Editing a helical minibinder against a Streptomyces tetratricopeptide repeat protein

The surface covered by the binder ran from proline-rich loops across a largely hydrophobic stretch of neighboring helices. The target was a tetratricopeptide repeat protein from Streptomyces, possibly just one domain of it, and the binder had 76 residues and two main helices. All structures and effects on binding here came from a prediction model, so they are plausible estimates and not measurements.

Target sequence: MTRVEEEATAGEMTNGTAGEAAQAGKAAEATEATEATEATDGGTDQPSPPLVPCPVPLCGTPNDPDAATCSACDTPLFGYGRLRLYPDYLFNQGLAAARDNRLTAARDCFAAVVHWCPTDTEARNALALASLQLGDRDSARWHWQEVLRRRSGDRRAASGLSRLDRDPG

Starting binder: MKKFLTKEEIERLKKLLEEMRKYYKMLSEKFKEEDKNPDDDFFEFLNEIKEIKMKIRILSEKIEKILRKAGIDSLD

Here is the predicted structure of the unmutated complex.
């Protein structure tokens, strides 16, 4: 699972009055495993995906990556499959929420990715932007500064900080 | 000696494995619930998943300690 990089630019919210004002507030469309994500297993005709060993100690039986249960020990694997790719799933969920103008949900998704992967500058940039869209300028500044501390040439973080300096609130 | 597991250690290992499978079941149920109601308190969902992941990690470490003490090969 890789991230949908082009729309990671929730930072596409330029100063130009983006139109995503209102909230979308819908309970649907969270089936991101089928639409918003890379289709690692869309039922398409592709090379056999690598098998995933059951995570239970002493089992380790190879299973399809999307298996609902282990073929040998019956352990439910649906949640493990989600957790195994969770940062990428969660980042894509954050992107989908941002596109729907569900800014709190988007910010929480990106915050969770950053919590699990503190060095993930892509997720931290998205978190900074979502924080700004929710009015939390201090968090946005802190996160963009943290990105630049780790990657001094990061254009998104530099652009975000410039945006904050032009618009003091 | 290194393959010597006491009866108590075997029973403890069985209990740990059973408990670990319960947490994997809970993990699956939580993701299914989130898929049905994605607008629920998302932060609470993330905390619950993090807790379940931590429990599984702790159980795995306990199981590995028992297996290593008995000289059973680690899962590298």
């Amino acid at each position: 699972m890789t991230r949908v990089e082009e729309e990671a630019t929730a930072g596409e919210m330029t100063n130009g009055t983006a139109g995503e004002a209102a909230q979308a507030g819908k309970a649907a469309e969270a089936t991101e495993a089928t639409e918003a994500t890379e289709a690692t297993d869309g039922g398409t005709d592709q090379p056999s995906p690598p098998l995933v060993p059951c995570p239970v100690p002493l089992c380790g039986t190879p299973n399809d990556p999307d298996a609902a249960t282990c073929s040998a020990c019956d352990t439910p694997l649906f949640g493990y499959g989600r957790l195994r790719l969770y940062p990428d799933y969660l980042f894509n969920q954050g992107l989908a929420a941002a596109r729907d103008n569900r800014l709190t949900a988007a910010r929480d998704c990106f915050a969770a990715v950053v919590h699990w992967c503190p060095t993930d500058t892509e997720a931290r940039n998205a978190l900074a932007l979502a924080s700004l869209q929710l009015g939390d300028r201090d968090s946005a500044r802190w996160h963009w500064q943290e990105v630049l501390r780790r990657r001094s040439g990061d254009r998104r973080a530099a652009s975000g900080l410039s945006r904050l300096d032009r618009d003091p609130g | 000696m290194k393959k010597f597991l006491t009866k108590e250690e075997i029973e403890r290992l069985k209990k740990l494995l059973e408990e670990m499978r319960k947490y994997y079941k809970m993990l699956s149920e939580k993701f299914k619930e989130e898929d049905k109601n994605p607008d629920d308190d998302f932060f609470e969902f993330l905390n619950e998943i993090k807790e379940i992941k931590m429990k599984i990690r702790i159980l795995s470490e306990k199981i590995e300690k028992i297996l290593r003490k008995a000289g059973i090969d680690s899962l590298d």

Each design edited the best binder so far, the current lead, and was compared with it.

Design 1 made L17A/M20I/F31V in the first helix. L17 and M20 had rested on target P57, and F31 on target F78, G79, R82 and Y86. Predicted affinity decreased. The binder shifted, leaving A17 grazing target L83, I20 without a lasting partner and V31 on target L58. Lost hydrophobic bulk was a plausible cause, though no single edit could be blamed.

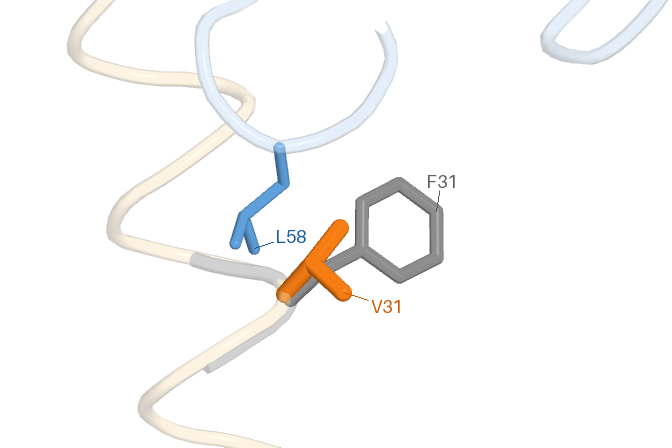
F31V near target L58, with the old side chain gray, the new one orange and target residues blue. Here and below, any dashes link polar atoms that lie close in one sampled model; the text goes by what most predictions agree on, which may be fewer bonds.

Design 2 tried F42K in the second helix, where the phenylalanine lay against target L90. The edit was computed to be favorable and became the current lead. K42 touched both L90 and A112 of the target, and binder K53 gained target W116. A flexible hydrocarbon stem may have fitted here more easily than a rigid ring.

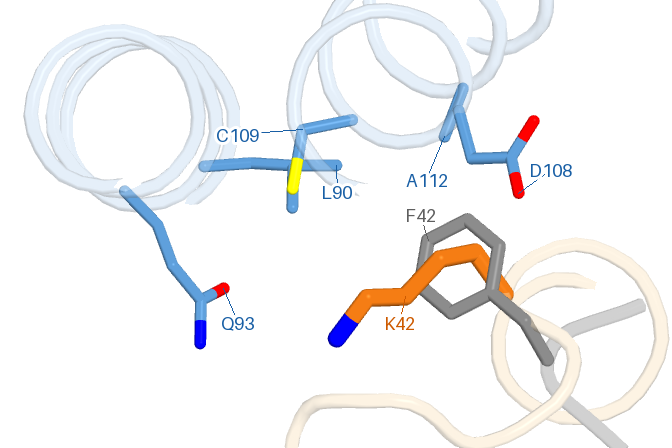
F42K among target L90, Q93, D108, C109 and A112.

Design 3 added F43I/I63M, both in the second helix. F43 had covered target A111, A112 and H115, while I63 met target P57. The pair was predicted to stabilize the complex and was carried forward. I43 kept target A112 and H115, and M63 kept target P57. Binder E34 gained a hydrogen bond to target Y86, although some first-helix packing was lost. The helices may have settled better, but the credit could not be divided.

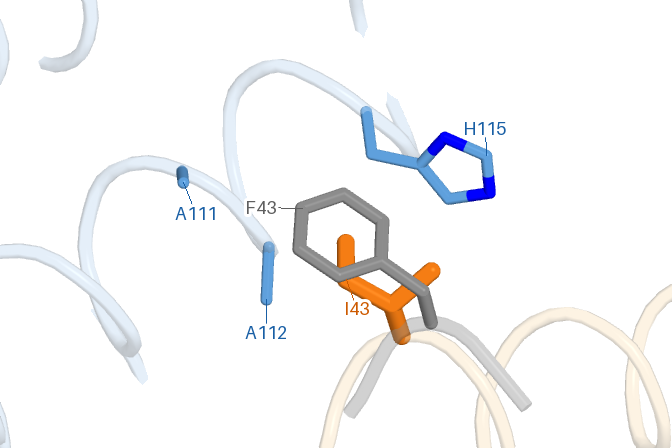
F43I beside target A111, A112 and H115.

Design 4 tested L46M, at a second-helix leucine nestled among target Y86, A112 and W116. This was expected to hurt. The binder slid, M46 exchanged target Y86 for H115, and binder E34 lost its hydrogen bond. Leucine's compact, branched shape probably suited the hollow better.

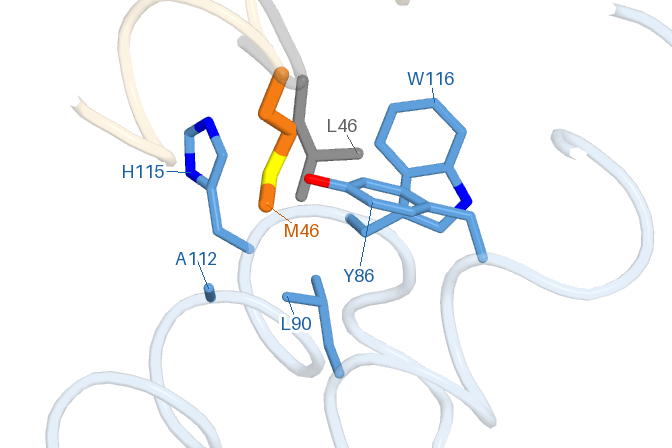
L46M with target Y86, L90, A112, H115 and W116.

Design 5 combined L27S/N47I. L27, in the first helix, had leaned on target G79 and Y80, and N47, in the second, had hydrogen-bonded to target H115. By the model, this design was much less likely to bind. It docked differently, with S27 just brushing target V56 and I47 finding no regular partner. Removing a hydrophobic contact and a polar one together may have unseated both helices.

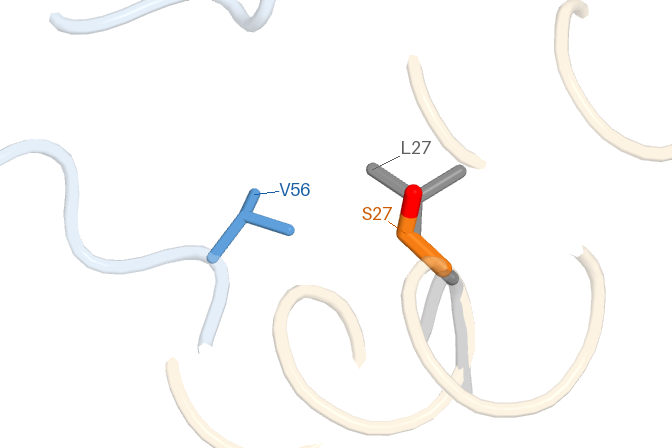
L27S near target V56.

Design 6 introduced F31R/E64P. F31 had sat among target G79, R82, L83 and Y86, whereas E64, in the second helix, only skimmed target P57. Predicted affinity fell sharply. In a different binding arrangement, R31 hydrogen-bonded to the backbone of target C73, and P64 had no persistent contact. Arginine may have been repelled by target R82, and proline may have disturbed the helix.

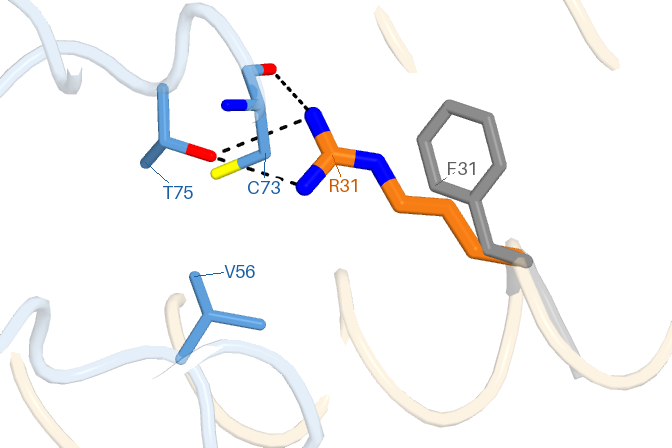
F31R with target V56, C73 and T75.

Design 7 made S28D/M63I. S28, in the first helix, had hydrogen-bonded to the backbone of target F78 and G79, and M63 had touched target P57. The edits were computed to be strongly unfavorable. The binder was repositioned, with D28 at target V56, P57 and L58, and I63 at target G79 and L83. The contacts did not explain why, especially as the starting binder had accommodated I63.

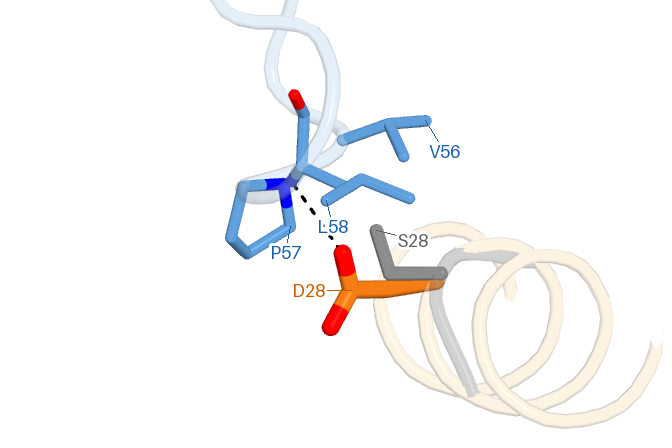
S28D with target V56, P57 and L58.

Design 8 carried K25R/K42L/L75A. K25, in the first helix, had grazed target P76, K42 had met target L90, and the binder's loop residue L75 had lain on target P57 and L58. Predicted affinity was essentially unchanged, and the current lead stayed. R25 pressed closer to target P76 and L42 touched target L90 and A112, while A75 lost its contacts and binder E34 its hydrogen bond. Gains and losses may have cancelled.

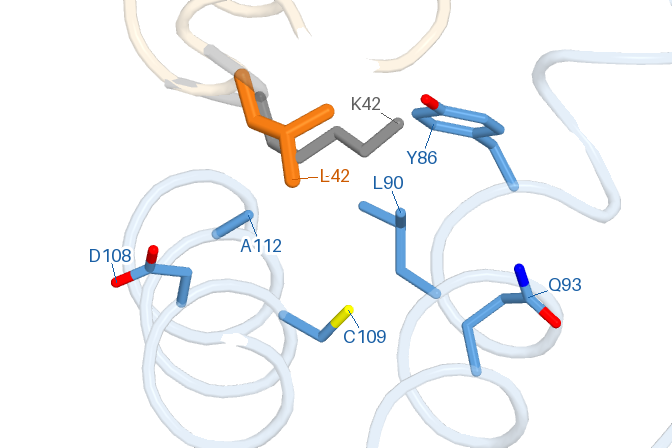
K42L among target Y86, L90, Q93, D108, C109 and A112.

Design 9 tried M63W, again at the methionine on target P57. It was predicted to destabilize the complex. W63 reached both P57 and L58 of the target, and some first-helix contacts were gained, but binder M20 lost target V56 and binder L67 lost target L58. The large ring may have crowded its neighbors.

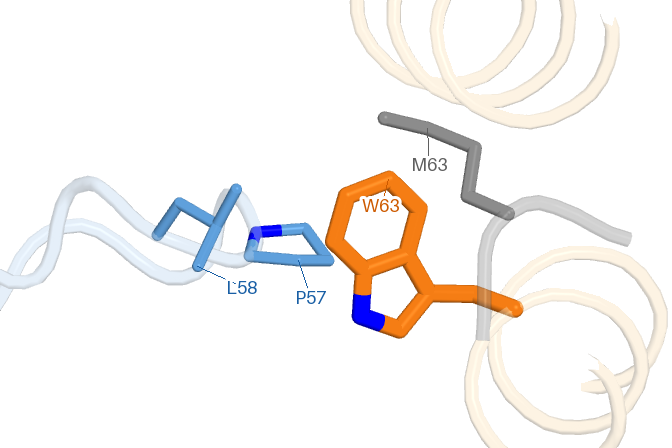
W63 replacing M63 beside target P57 and L58.

Design 10 brought together K25R/K42R/L46F. The lysines had skimmed target P76 and touched target L90, respectively, and L46 had sat among target Y86, A112 and W116. The set was expected to hurt considerably. R25 met target P76, R42 left target L90 for faint contact with Q93 and C109, and binder I43 lost its packing. Like methionine, F46 traded target Y86 for H115, suggesting a poor fit, though R42 may have contributed.

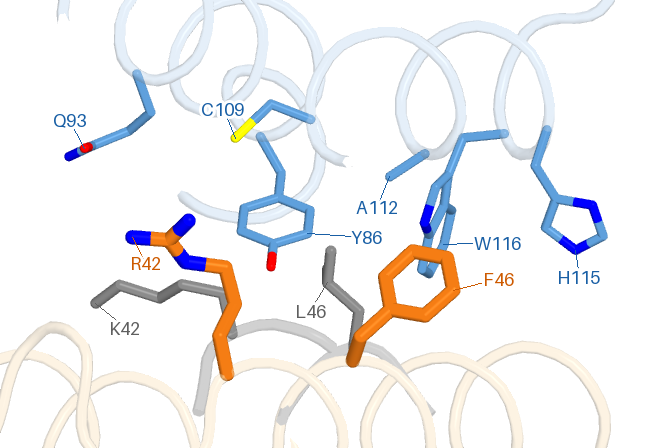
L46F and K42R with target Y86, Q93, C109, A112, H115 and W116.

Design 11 tested F31Y, adding a hydroxyl to the ring that lay among target G79, R82, L83 and Y86. The model made this design less likely to bind. The binder adopted another orientation, with Y31 only brushing target L58 and C73. The original site perhaps had no room or partner for the hydroxyl.

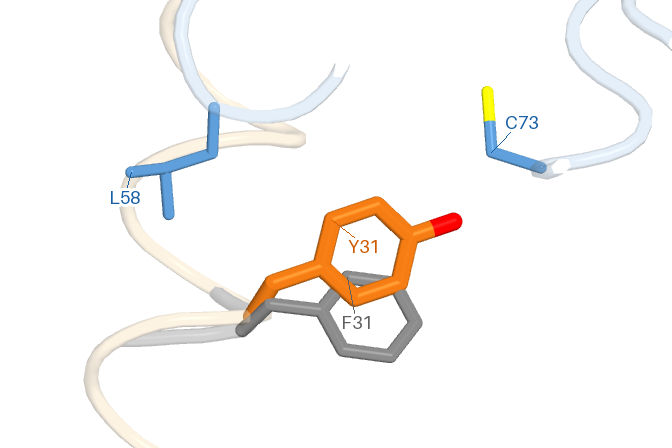
F31Y near target L58 and C73.

Design 12 made L27M/F45L/I49M. L27 had contacted target G79 and Y80. In the second helix, F45 had met target Y86, and I49 target L83 and W116. Predicted affinity dropped steeply. The binder shifted, M27 moved to target V56, and neither L45 nor M49 held a contact. All the replacements were hydrophobic, so shape probably mattered too.

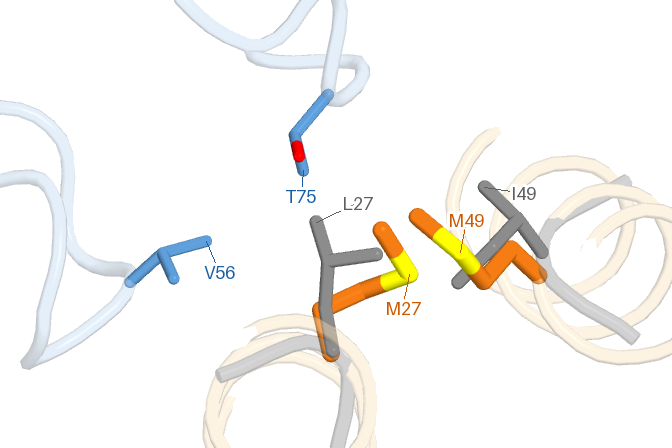
L27M and I49M with target V56 and T75.

Design 13 tried F31M at the phenylalanine bounded by target G79, R82, L83 and Y86. The edit was computed to be unfavorable. The binder docked another way, placing M31 on target L58. Every replacement tried here had left the original site, suggesting that it needed a flat, nonpolar ring.

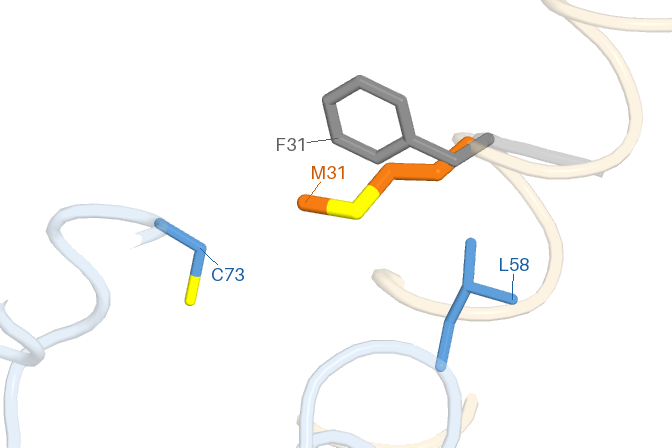
F31M near target L58 and C73.

Design 14 combined S28D/E34L/N47D. S28 had hydrogen-bonded to the backbone of target F78 and G79, E34 in the first helix to target Y86, and N47 to target H115. Predicted affinity increased, making this the current lead. D28 kept the backbone bonds, L34 lay against target Y86, and D47 both bonded to and pressed against target H115. Aspartate can accept hydrogen bonds from backbone amides and histidine, and leucine can cover a tyrosine ring, so any of these edits may have helped. The contrast with design 7 suggested that the effect of D28 depended on its companions.

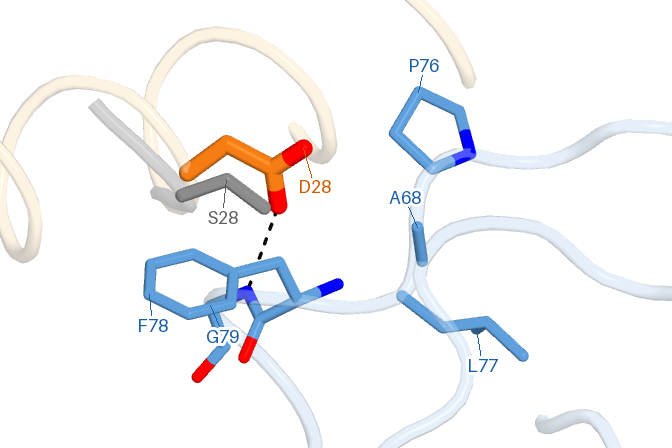
S28D with target A68, P76, L77, F78 and G79.

Design 15 made K25R/K50R/L75A. K25 had grazed target P76, and binder L75 by now had no consistent contact. K50, in the second helix, had hydrogen-bonded to the backbone of target H115 and rested on target W116. The effect was computed to be neutral, and the edits were not kept. R25 lay on target P76, R50 added a bond to the backbone of target W116, and A75 stayed free. The added contacts may have been too exposed to matter.

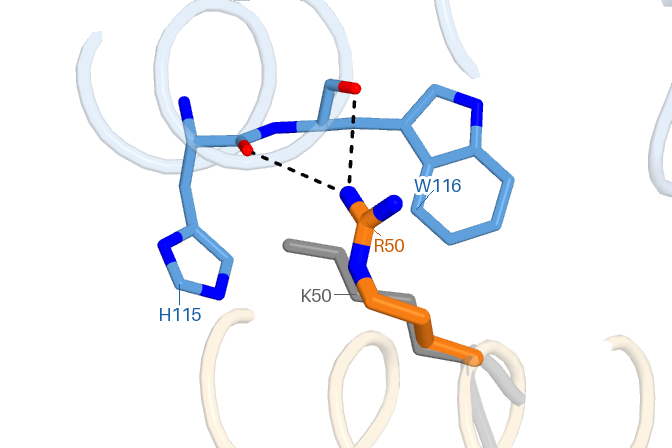
K50R beside target H115 and W116.

Design 16 introduced K32L/F45N/D47Y. K32, in the first helix, had touched target F78, F45 target Y86, and D47 had bonded to target H115. The edits were predicted to destabilize the complex markedly. L32 kept its partner, but N45 and Y47 only grazed theirs. Losing ring packing and a hydrogen bond together was the likely cause.

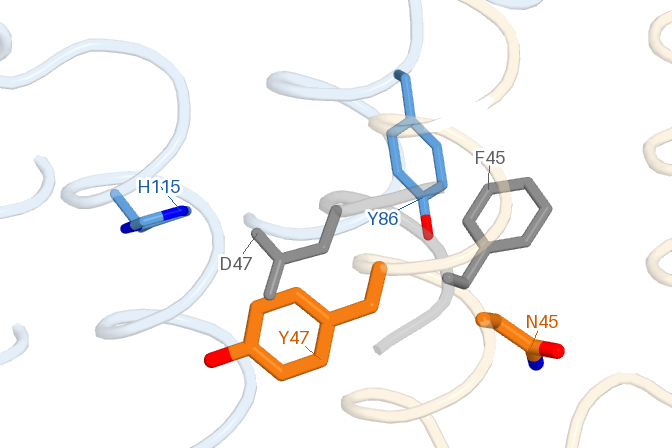
D47Y and F45N with target Y86 and H115.

Design 14 was the best overall. It carried S28D/E34L/F42K/F43I/N47D/I63M, had a confidently modelled interface, and by the model was far more likely to bind than the starting binder.

Final binder: MKKFLTKEEIERLKKLLEEMRKYYKMLDEKFKELDKNPDDDKIEFLDEIKEIKMKIRILSEKMEKILRKAGIDSLD

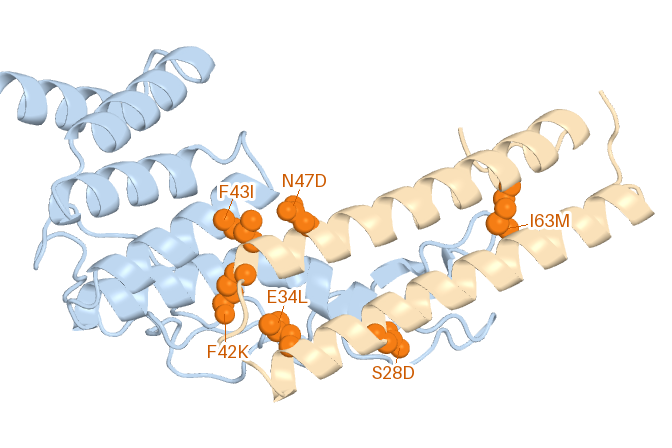
The whole final complex, with the target pale blue, the binder pale orange and side chains that differ from the start as orange spheres.

For this target, the predictions favored a closely fitted hydrophobic core. Single edits gave the clearest support to phenylalanine at binder position 31 and leucine at 46, both beside target Y86, to methionine over tryptophan at 63 on target P57, and to lysine over phenylalanine at 42 on target L90. Combined edits gave less direct support to binder L27, L34, I43, F45 and I49 across the target helices, and to small hydrogen-bond acceptors at 28 and 47, facing the target's F78 and G79 backbone and its H115. Binder Y24 on the target's loops and the salt bridge from binder D35 to target R82 were present in the final interface but never tested. The predictions disfavored replacing F31, reshaping L46, enlarging M63, and combinations that stripped away core packing or the hydrogen bond to target H115.